# Minibinder mutations at the interface with a VOC domain-containing protein

The target was a VOC domain-containing protein.

Target sequence: MQFRVARHTNQINEIRDFYIKVLNFEILGEFKNHNGYDGIFIGKTDLSWHLEFTTTHENINHHFDEDDCLVFYPTTQQEYDEIIERLELHQIKPIKSKNPYWNENGISFLDPDGFVVIVSPLRIK

Starting minibinder: RTLREYLDEAAVEGPVPASKILLKAQKEVPLTEREEQLMSALTVAVMDGDKAEARRVAAELKAEQ

This is the structural model for those sequences.
């Protein structure tokens, strides 16, 4: 099964830069003014899933719950350590998760829209 | 199938690059509004796995060049 997570953003360039520079994702494609939407597809070529971010000329007020999150599971210690290094390099401060499970089992931080992103070492082999 | 592979498939008689659009990007030459619209439609079709639409749009991009 293929999978996509799609989300609106008011700040598509900041979102793109965050997911590329911090999580080392790639731009899989971009579109402009497709039925009034600009957008980007972000992921890695060999994955069965990707992210989509879209924007319009409307300034949308987004409200996220503290329990709404994306969780990424690096499969190597090197990949995990590199993400942590890039968080520090870009001065992105870890946050405390409302769910104490993630305080024990990952590092929580915010993307530029204030959406919770978690990186977890639980699948490192 | 990648965006590039659809563009290459639409090329006539082999390696005439349907990638004039990729060459414009490499040389920092702006796309026309029509080219940008067609590239956007191609990107969405490719990412959605809509092979028939991707082939249709790639052929239309070739006709624009």
């Amino acid at each position: 099964m293929q999978f996509r997570v799609a989300r609106h953003t008011n700040q598509i360039n900041e979102i793109r830069d965050f997911y590329i520079k911090v999580l080392n994702f790639e731009i899989l494609g971009e579109f402009k003014n497709h039925n009034g939407y600009d957008g980007i597809f972000i992921g890695k070529t060999d994955l069965s899933w990707h992210l989509e971010f879209t924007t319009t000329h409307e300034n949308i007020n987004h409200h996220f719950d503290e329990d709404d999150c994306l969780v990424f599971y690096p499969t190597t210690q090197q990949e995990y350590d590199e993400i942590i290094e890039r968080l520090e390099l870009h001065q992105i401060k870890p946050i405390k998760s409302k769910n104490p499970y993630w305080n024990e089992n990952g590092i929580s931080f915010l993307d530029p829209d204030g959406f919770v992103v978690i990186v977890s070492p639980l699948r490192i082999k | 199938r990648t965006l590039r592979e659809y563009l290459d498939e639409a090329a006539v008689e082999g390696p005439v690059p349907a990638s004039k659009i990729l060459l414009k990007a490499q040389k920092e030459v702006p796309l026309t509004e029509r080219e940008e619209q067609l590239m956007s439609a191609l990107t969405v079709a490719v990412m959605d796995g809509d092979k028939a639409e991707a082939r249709r749009v790639a052929a239309e991009l070739k006709a624009e060049q």

All structures and binding effects described here were computed rather than measured, so experiments might show something different.

## Binder helix 3 and the target strand around Phe31

S40D+T43S weakened predicted binding relative to the starting design. Binder Ser40 had rested against target Phe31 and hydrogen-bonded to the backbone of target Lys32. Binder Thr43 had touched target Gly29, Glu30 and Phe41, with a hydrogen bond to the Glu30 backbone. The variant could not be placed reliably on the target. A carboxylate next to the target backbone or the loss of threonine's methyl group may have been responsible. The starting design remained the template, meaning the best design so far and the basis for the next variant.

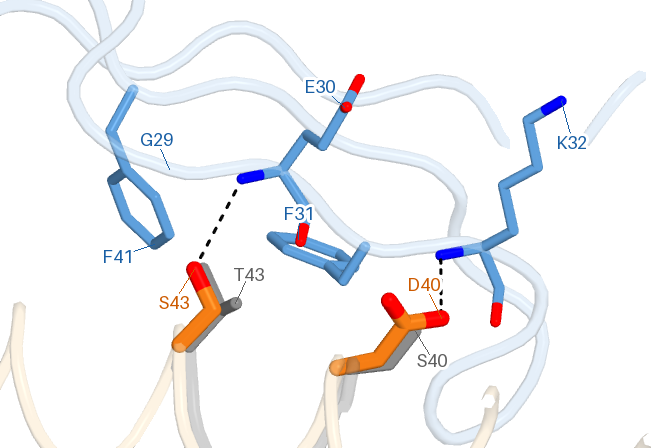
S40D+T43S near target Gly29, Glu30, Phe31, Lys32 and Phe41, with old side chains gray, new ones orange and target residues blue. Here and below, any dashes link polar atoms that lie close in one sampled model; some don't hold up in repeat predictions, and the text doesn't count them.

With E36D+V44Y+D48W, predicted binding was much stronger, and this variant became the template. Binder Asp36 lost the contact that glutamate had made with target Lys32, while Tyr44 kept valine's contacts with target Phe31 and His34. Binder Trp48 gave up a salt bridge to target Arg4 and only grazed Arg4, Phe41 and Glu52.

The binder also shifted. Its Thr43 left target Glu30 and Phe41, while in helix 2 its Val16 met target Leu28 and Thr45 and its Ser19 hydrogen-bonded to the Leu28 backbone. This engagement of helix 2 may explain the gain, which could not be assigned to any one mutation.

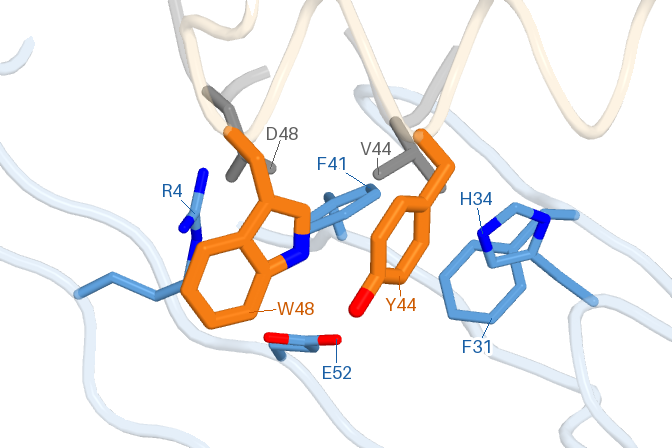
V44Y+D48W with target Arg4, Phe31, His34, Phe41 and Glu52.

## Binder helix 2 and target Leu28

V16Y made the modelled interaction weaker and was not kept. Tyrosine retained valine's contacts with target Leu28 and Thr45 and reached on to Trp49 and His50, forming hydrogen bonds with both. Binder Lys20, however, traded its hydrogen bond to target Thr45 for a backbone one with target Leu28. The larger ring may have disturbed the seating of helix 2, although the added contacts alone would not have suggested a loss.

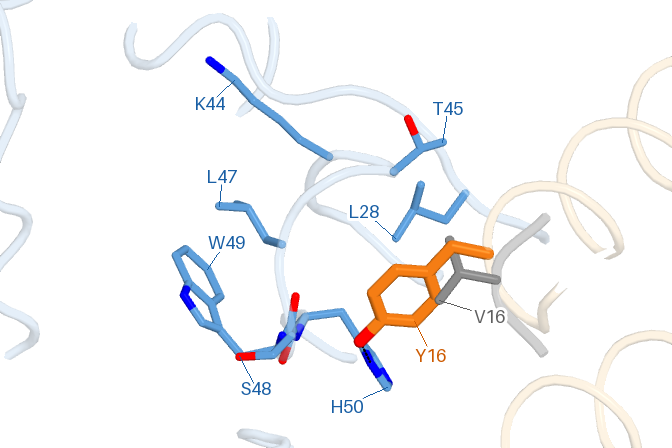
V16Y among target residues including Leu28, Thr45, Trp49 and His50.

The S19W+W48R variant was far less likely to bind, by the model, and the template stood. Binder Ser19 had hydrogen-bonded to the backbone of target Leu28, and Trp48 had lain loosely beside target Arg4. No dependable bound arrangement emerged for the variant. Tryptophan may have been too bulky so near the target backbone, and arginine at position 48 may have been repelled by target Arg4.

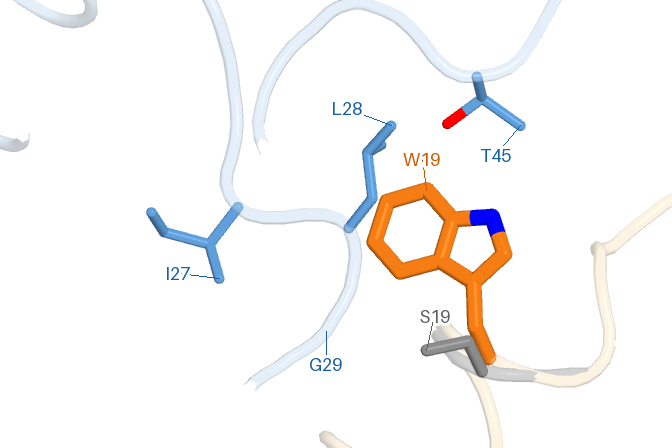
S19W, with the variant superimposed on the template's pose, beside target Ile27, Leu28, Gly29 and Thr45.

## Binder helix 3 and the target's aromatic residues

Predicted binding was weaker for S40N+Y44L, which was set aside. Binder Asn40 preserved serine's contacts and also leaned on target Lys32, while Leu44 took over tyrosine's contacts with target Phe31 and His34. Binder Trp48 engaged target Phe41 and Glu52 more closely, but binder Gln37 lost its hydrogen bond to the Lys32 backbone. The local fit may have suffered from either mutation.

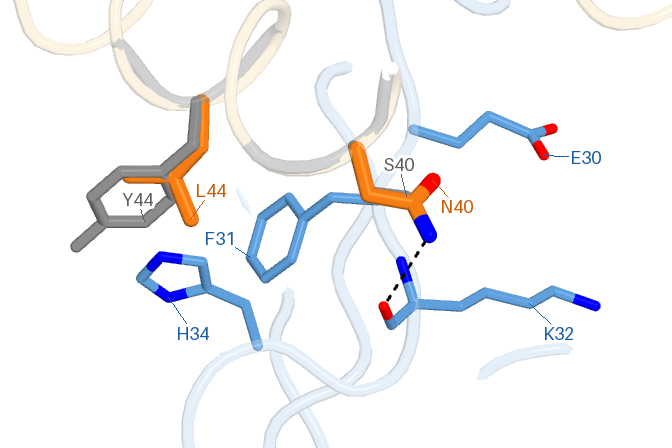
S40N+Y44L with target Glu30, Phe31, Lys32 and His34.

Y44V, a return to the starting residue, strengthened the modelled interaction and was carried into the template. Valine touched target Phe31 and His34, as tyrosine had. One helical turn away, binder Trp48 now settled against target Phe41 and hydrogen-bonded to Glu52. A compact hydrophobic side chain apparently suited this site better than a large ring. The same Trp48 contacts had appeared with S40N+Y44L, so they did not guarantee a gain.

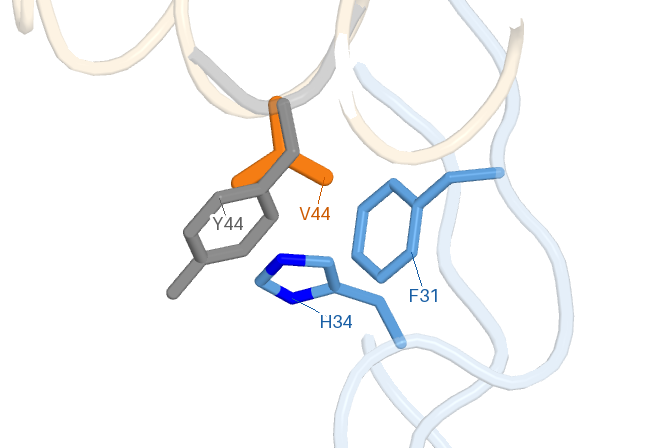
Y44V beside target Phe31 and His34.

M47I left the binder less likely to bind, by the model, so methionine stayed. Binder Met47 had lain against target Phe41 and His50, with its backbone hydrogen-bonded to target Arg4. Isoleucine kept only the Phe41 contact, and the bond from binder Trp48 to target Glu52 also disappeared. Methionine's long, flexible side chain probably offered a reach that the shorter, β-branched isoleucine lacked.

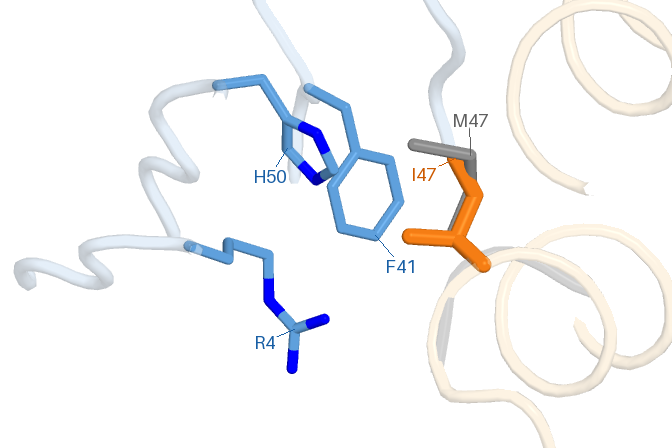
M47I with target Arg4, Phe41 and His50.

## The binder's outer positions and its contact face

R1Q left predicted binding essentially unchanged and was not adopted. Neither arginine nor glutamine at the binder's N terminus made a lasting contact with the target, consistent with the lack of effect.

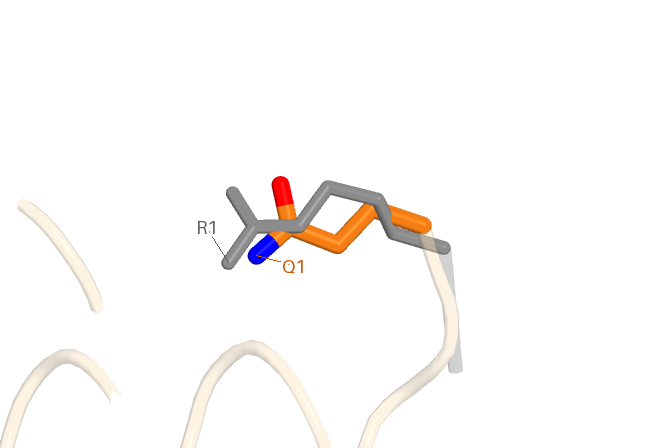
R1Q, with no target residue close enough to be drawn.

With V16S+T43N, the modelled interaction became much weaker, and the template was retained. Binder Val16 had covered target Leu28 and Thr45, and binder Thr43 had sat against target Gly29. The variant's position on the target was uncertain. Serine may have offered too little nonpolar surface to Leu28, and asparagine may have fitted poorly where the helix approached the glycine, but the effects were not separated.

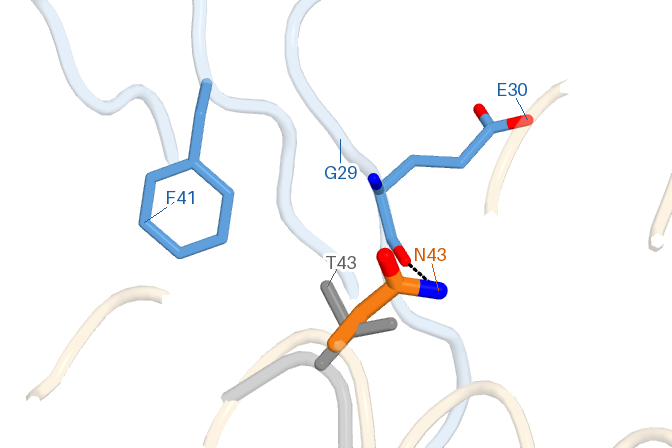
T43N near target Gly29, Glu30 and Phe41.

The W48D variant was about as likely to bind as the template, by the model, and Trp48 stayed. Tryptophan had contacted target Arg4 and Phe41 and hydrogen-bonded to Glu52, whereas aspartate restored the salt bridge to Arg4. Binder Pro17 gained a contact with target Thr45, while binder Val16 lost its contacts and Lys20 its bond to Thr45. The charge pair seemed roughly to offset what was lost.

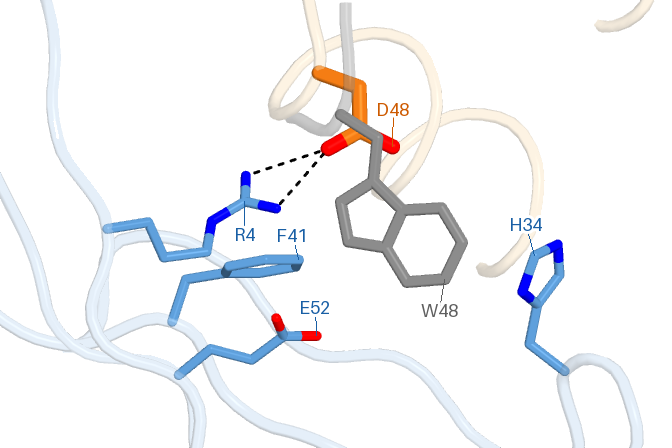
W48D with target Arg4, His34, Phe41 and Glu52.

A11S made no appreciable difference to predicted binding and was not kept. This position lay in binder helix 1, where neither alanine nor serine steadily touched the target.

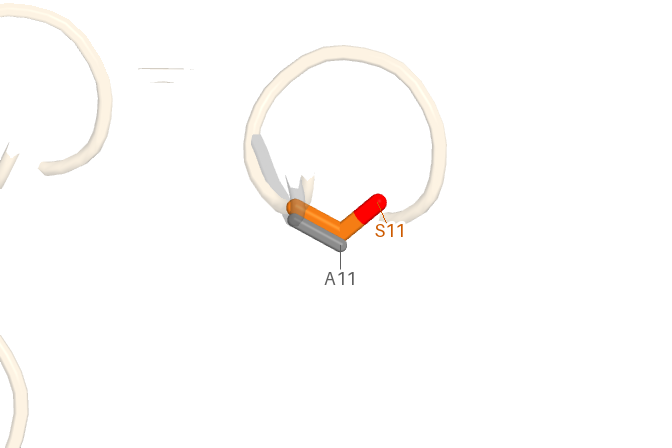
A11S, with no target residue near enough to be shown.

The modelled interaction was also about the same after E28R, leaving the template as it was. Binder position 28 belonged to helix 2 but had no persistent target contact with either side chain, which probably explains why reversing its charge mattered little.

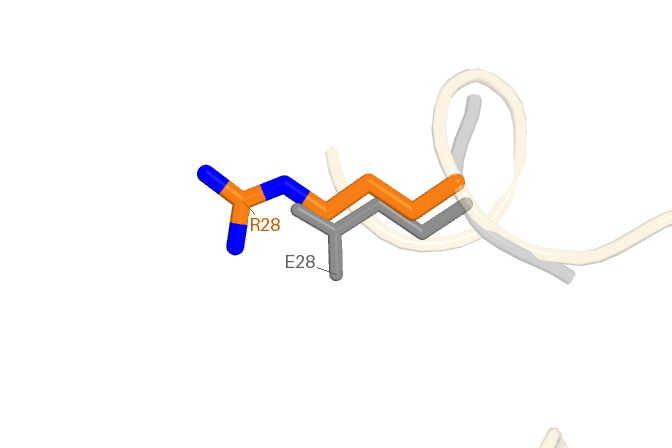
E28R, with no target residue within drawing range.

V44S greatly weakened predicted binding and was discarded. Serine still touched target His34 but lost valine's contact with Phe31, which binder Trp48 now reached instead. Together with Y44V, this suggested that position 44 needed a nonpolar side chain of modest size, with serine too small or polar to cover the phenyl ring and tyrosine larger than ideal.

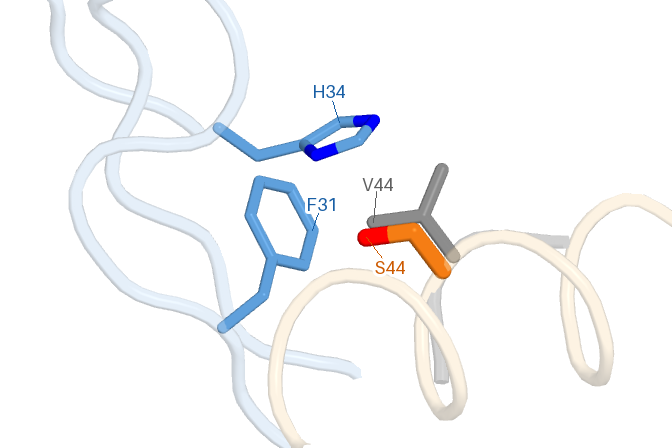
V44S beside target Phe31 and His34.

## Binder position 48 and target Arg4

A11S+W48D+K51R made the binder far less likely to bind, by the model, and was not carried forward. Of the binder residues replaced, only Trp48 had steadily contacted the target, at Arg4, Phe41 and Glu52. The variant had no reliable placement. A11S and W48D had each been neutral alone, and the contacts did not explain the result.

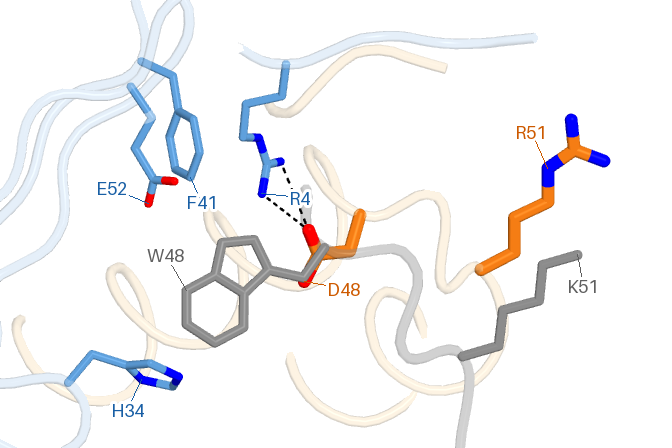
W48D+K51R from the variant that also carried A11S, with target Arg4, His34, Phe41 and Glu52.

For S19L+W48Y, predicted binding was much weaker, and the template stood. Binder Leu19 touched target Leu28 and Phe41 but lacked serine's hydrogen bond to the Leu28 backbone. Binder Tyr48 largely reproduced tryptophan's contacts, although neighboring Met47 lost its backbone bond to target Arg4. The lost hydrogen bonds may have outweighed the added packing. Both variants that enlarged Ser19 fared badly, but both also changed position 48.

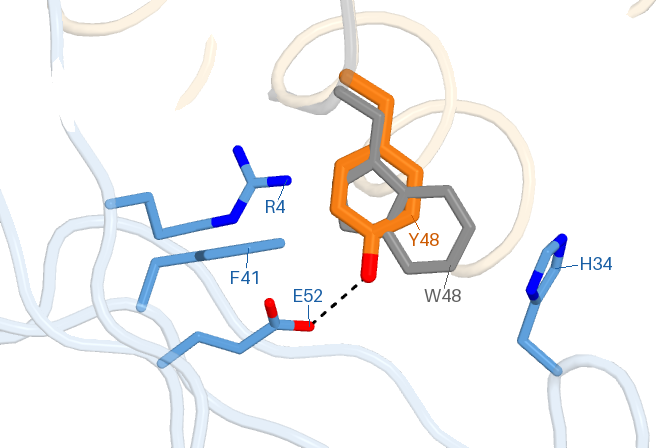
W48Y with target Arg4, His34, Phe41 and Glu52.

W48D+K51R strengthened the modelled interaction and became the template. Binder Asp48 replaced tryptophan's packing and hydrogen bond with the salt bridge to target Arg4, and binder Thr43 regained target Phe41. Since W48D alone had been neutral, K51R appeared to supply the gain when Asp48 was present. Its effect was presumably indirect, because neither lysine nor arginine at this helix 4 position steadily touched the target. The contacts gave no reason why the same pair had fared so differently alongside A11S.

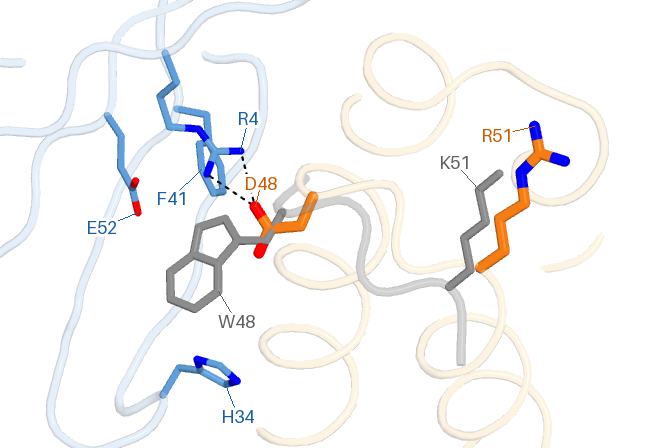
W48D+K51R with target Arg4, His34, Phe41 and Glu52.

## The interface as a whole

The best design overall was the W48D+K51R variant: RTLREYLDEAAVEGPVPASKILLKAQKEVPLTEREDQLMSALTVAVMDGDRAEARRVAAELKAEQ

Its predicted binding was much stronger than that of the starting design, and its interface was modelled with confidence. Positions 44 and 48 had returned to their original residues, leaving E36D+K51R as the only net change. Neither new residue held a steady target contact, so the gain may have come from how the binder sat, with helix 2 engaged alongside helix 3.

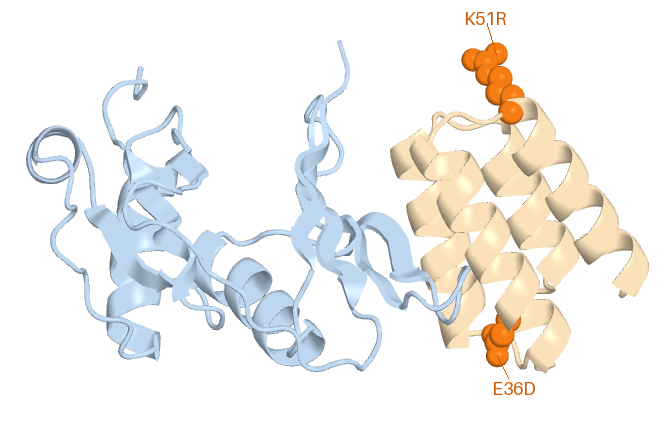
The whole final complex, with the target pale blue, the binder pale orange and the side chains changed by E36D+K51R as orange spheres.

The predictions favored a binder that laid two helices along the target segment from Glu26 to His34, combining backbone hydrogen bonds with compact packing. On binder helix 2, this meant a modest hydrophobic residue, Val16, against target Leu28 and Thr45, and a small hydrogen-bonding one, Ser19, at the Leu28 backbone. Binder Lys20 paired with target Glu26, Leu23 covered target Ile27 and Glu30, and Gln37 in helix 3 bonded to the backbone of target Asn33, although these positions were never varied.

Further along binder helix 3, the predictions favored small hydroxyl residues, Ser40 and Thr43, against the target strand, and compact, nonpolar Val44 on target Phe31 and His34. They preferred long, flexible Met47 across target Phe41 and His50. At binder position 48, aspartate paired with target Arg4 did about as well as tryptophan, and better when joined by Arg51.

The predictions argued against tyrosine at binder position 16 or 44, serine at 44 and isoleucine at 47. Less certainly, because they were tested only in combinations, bulky residues at 19 and replacements of Ser40 or Thr43 were also disfavored. Lone mutations away from the interface changed little, but the model did not always tolerate them in combination.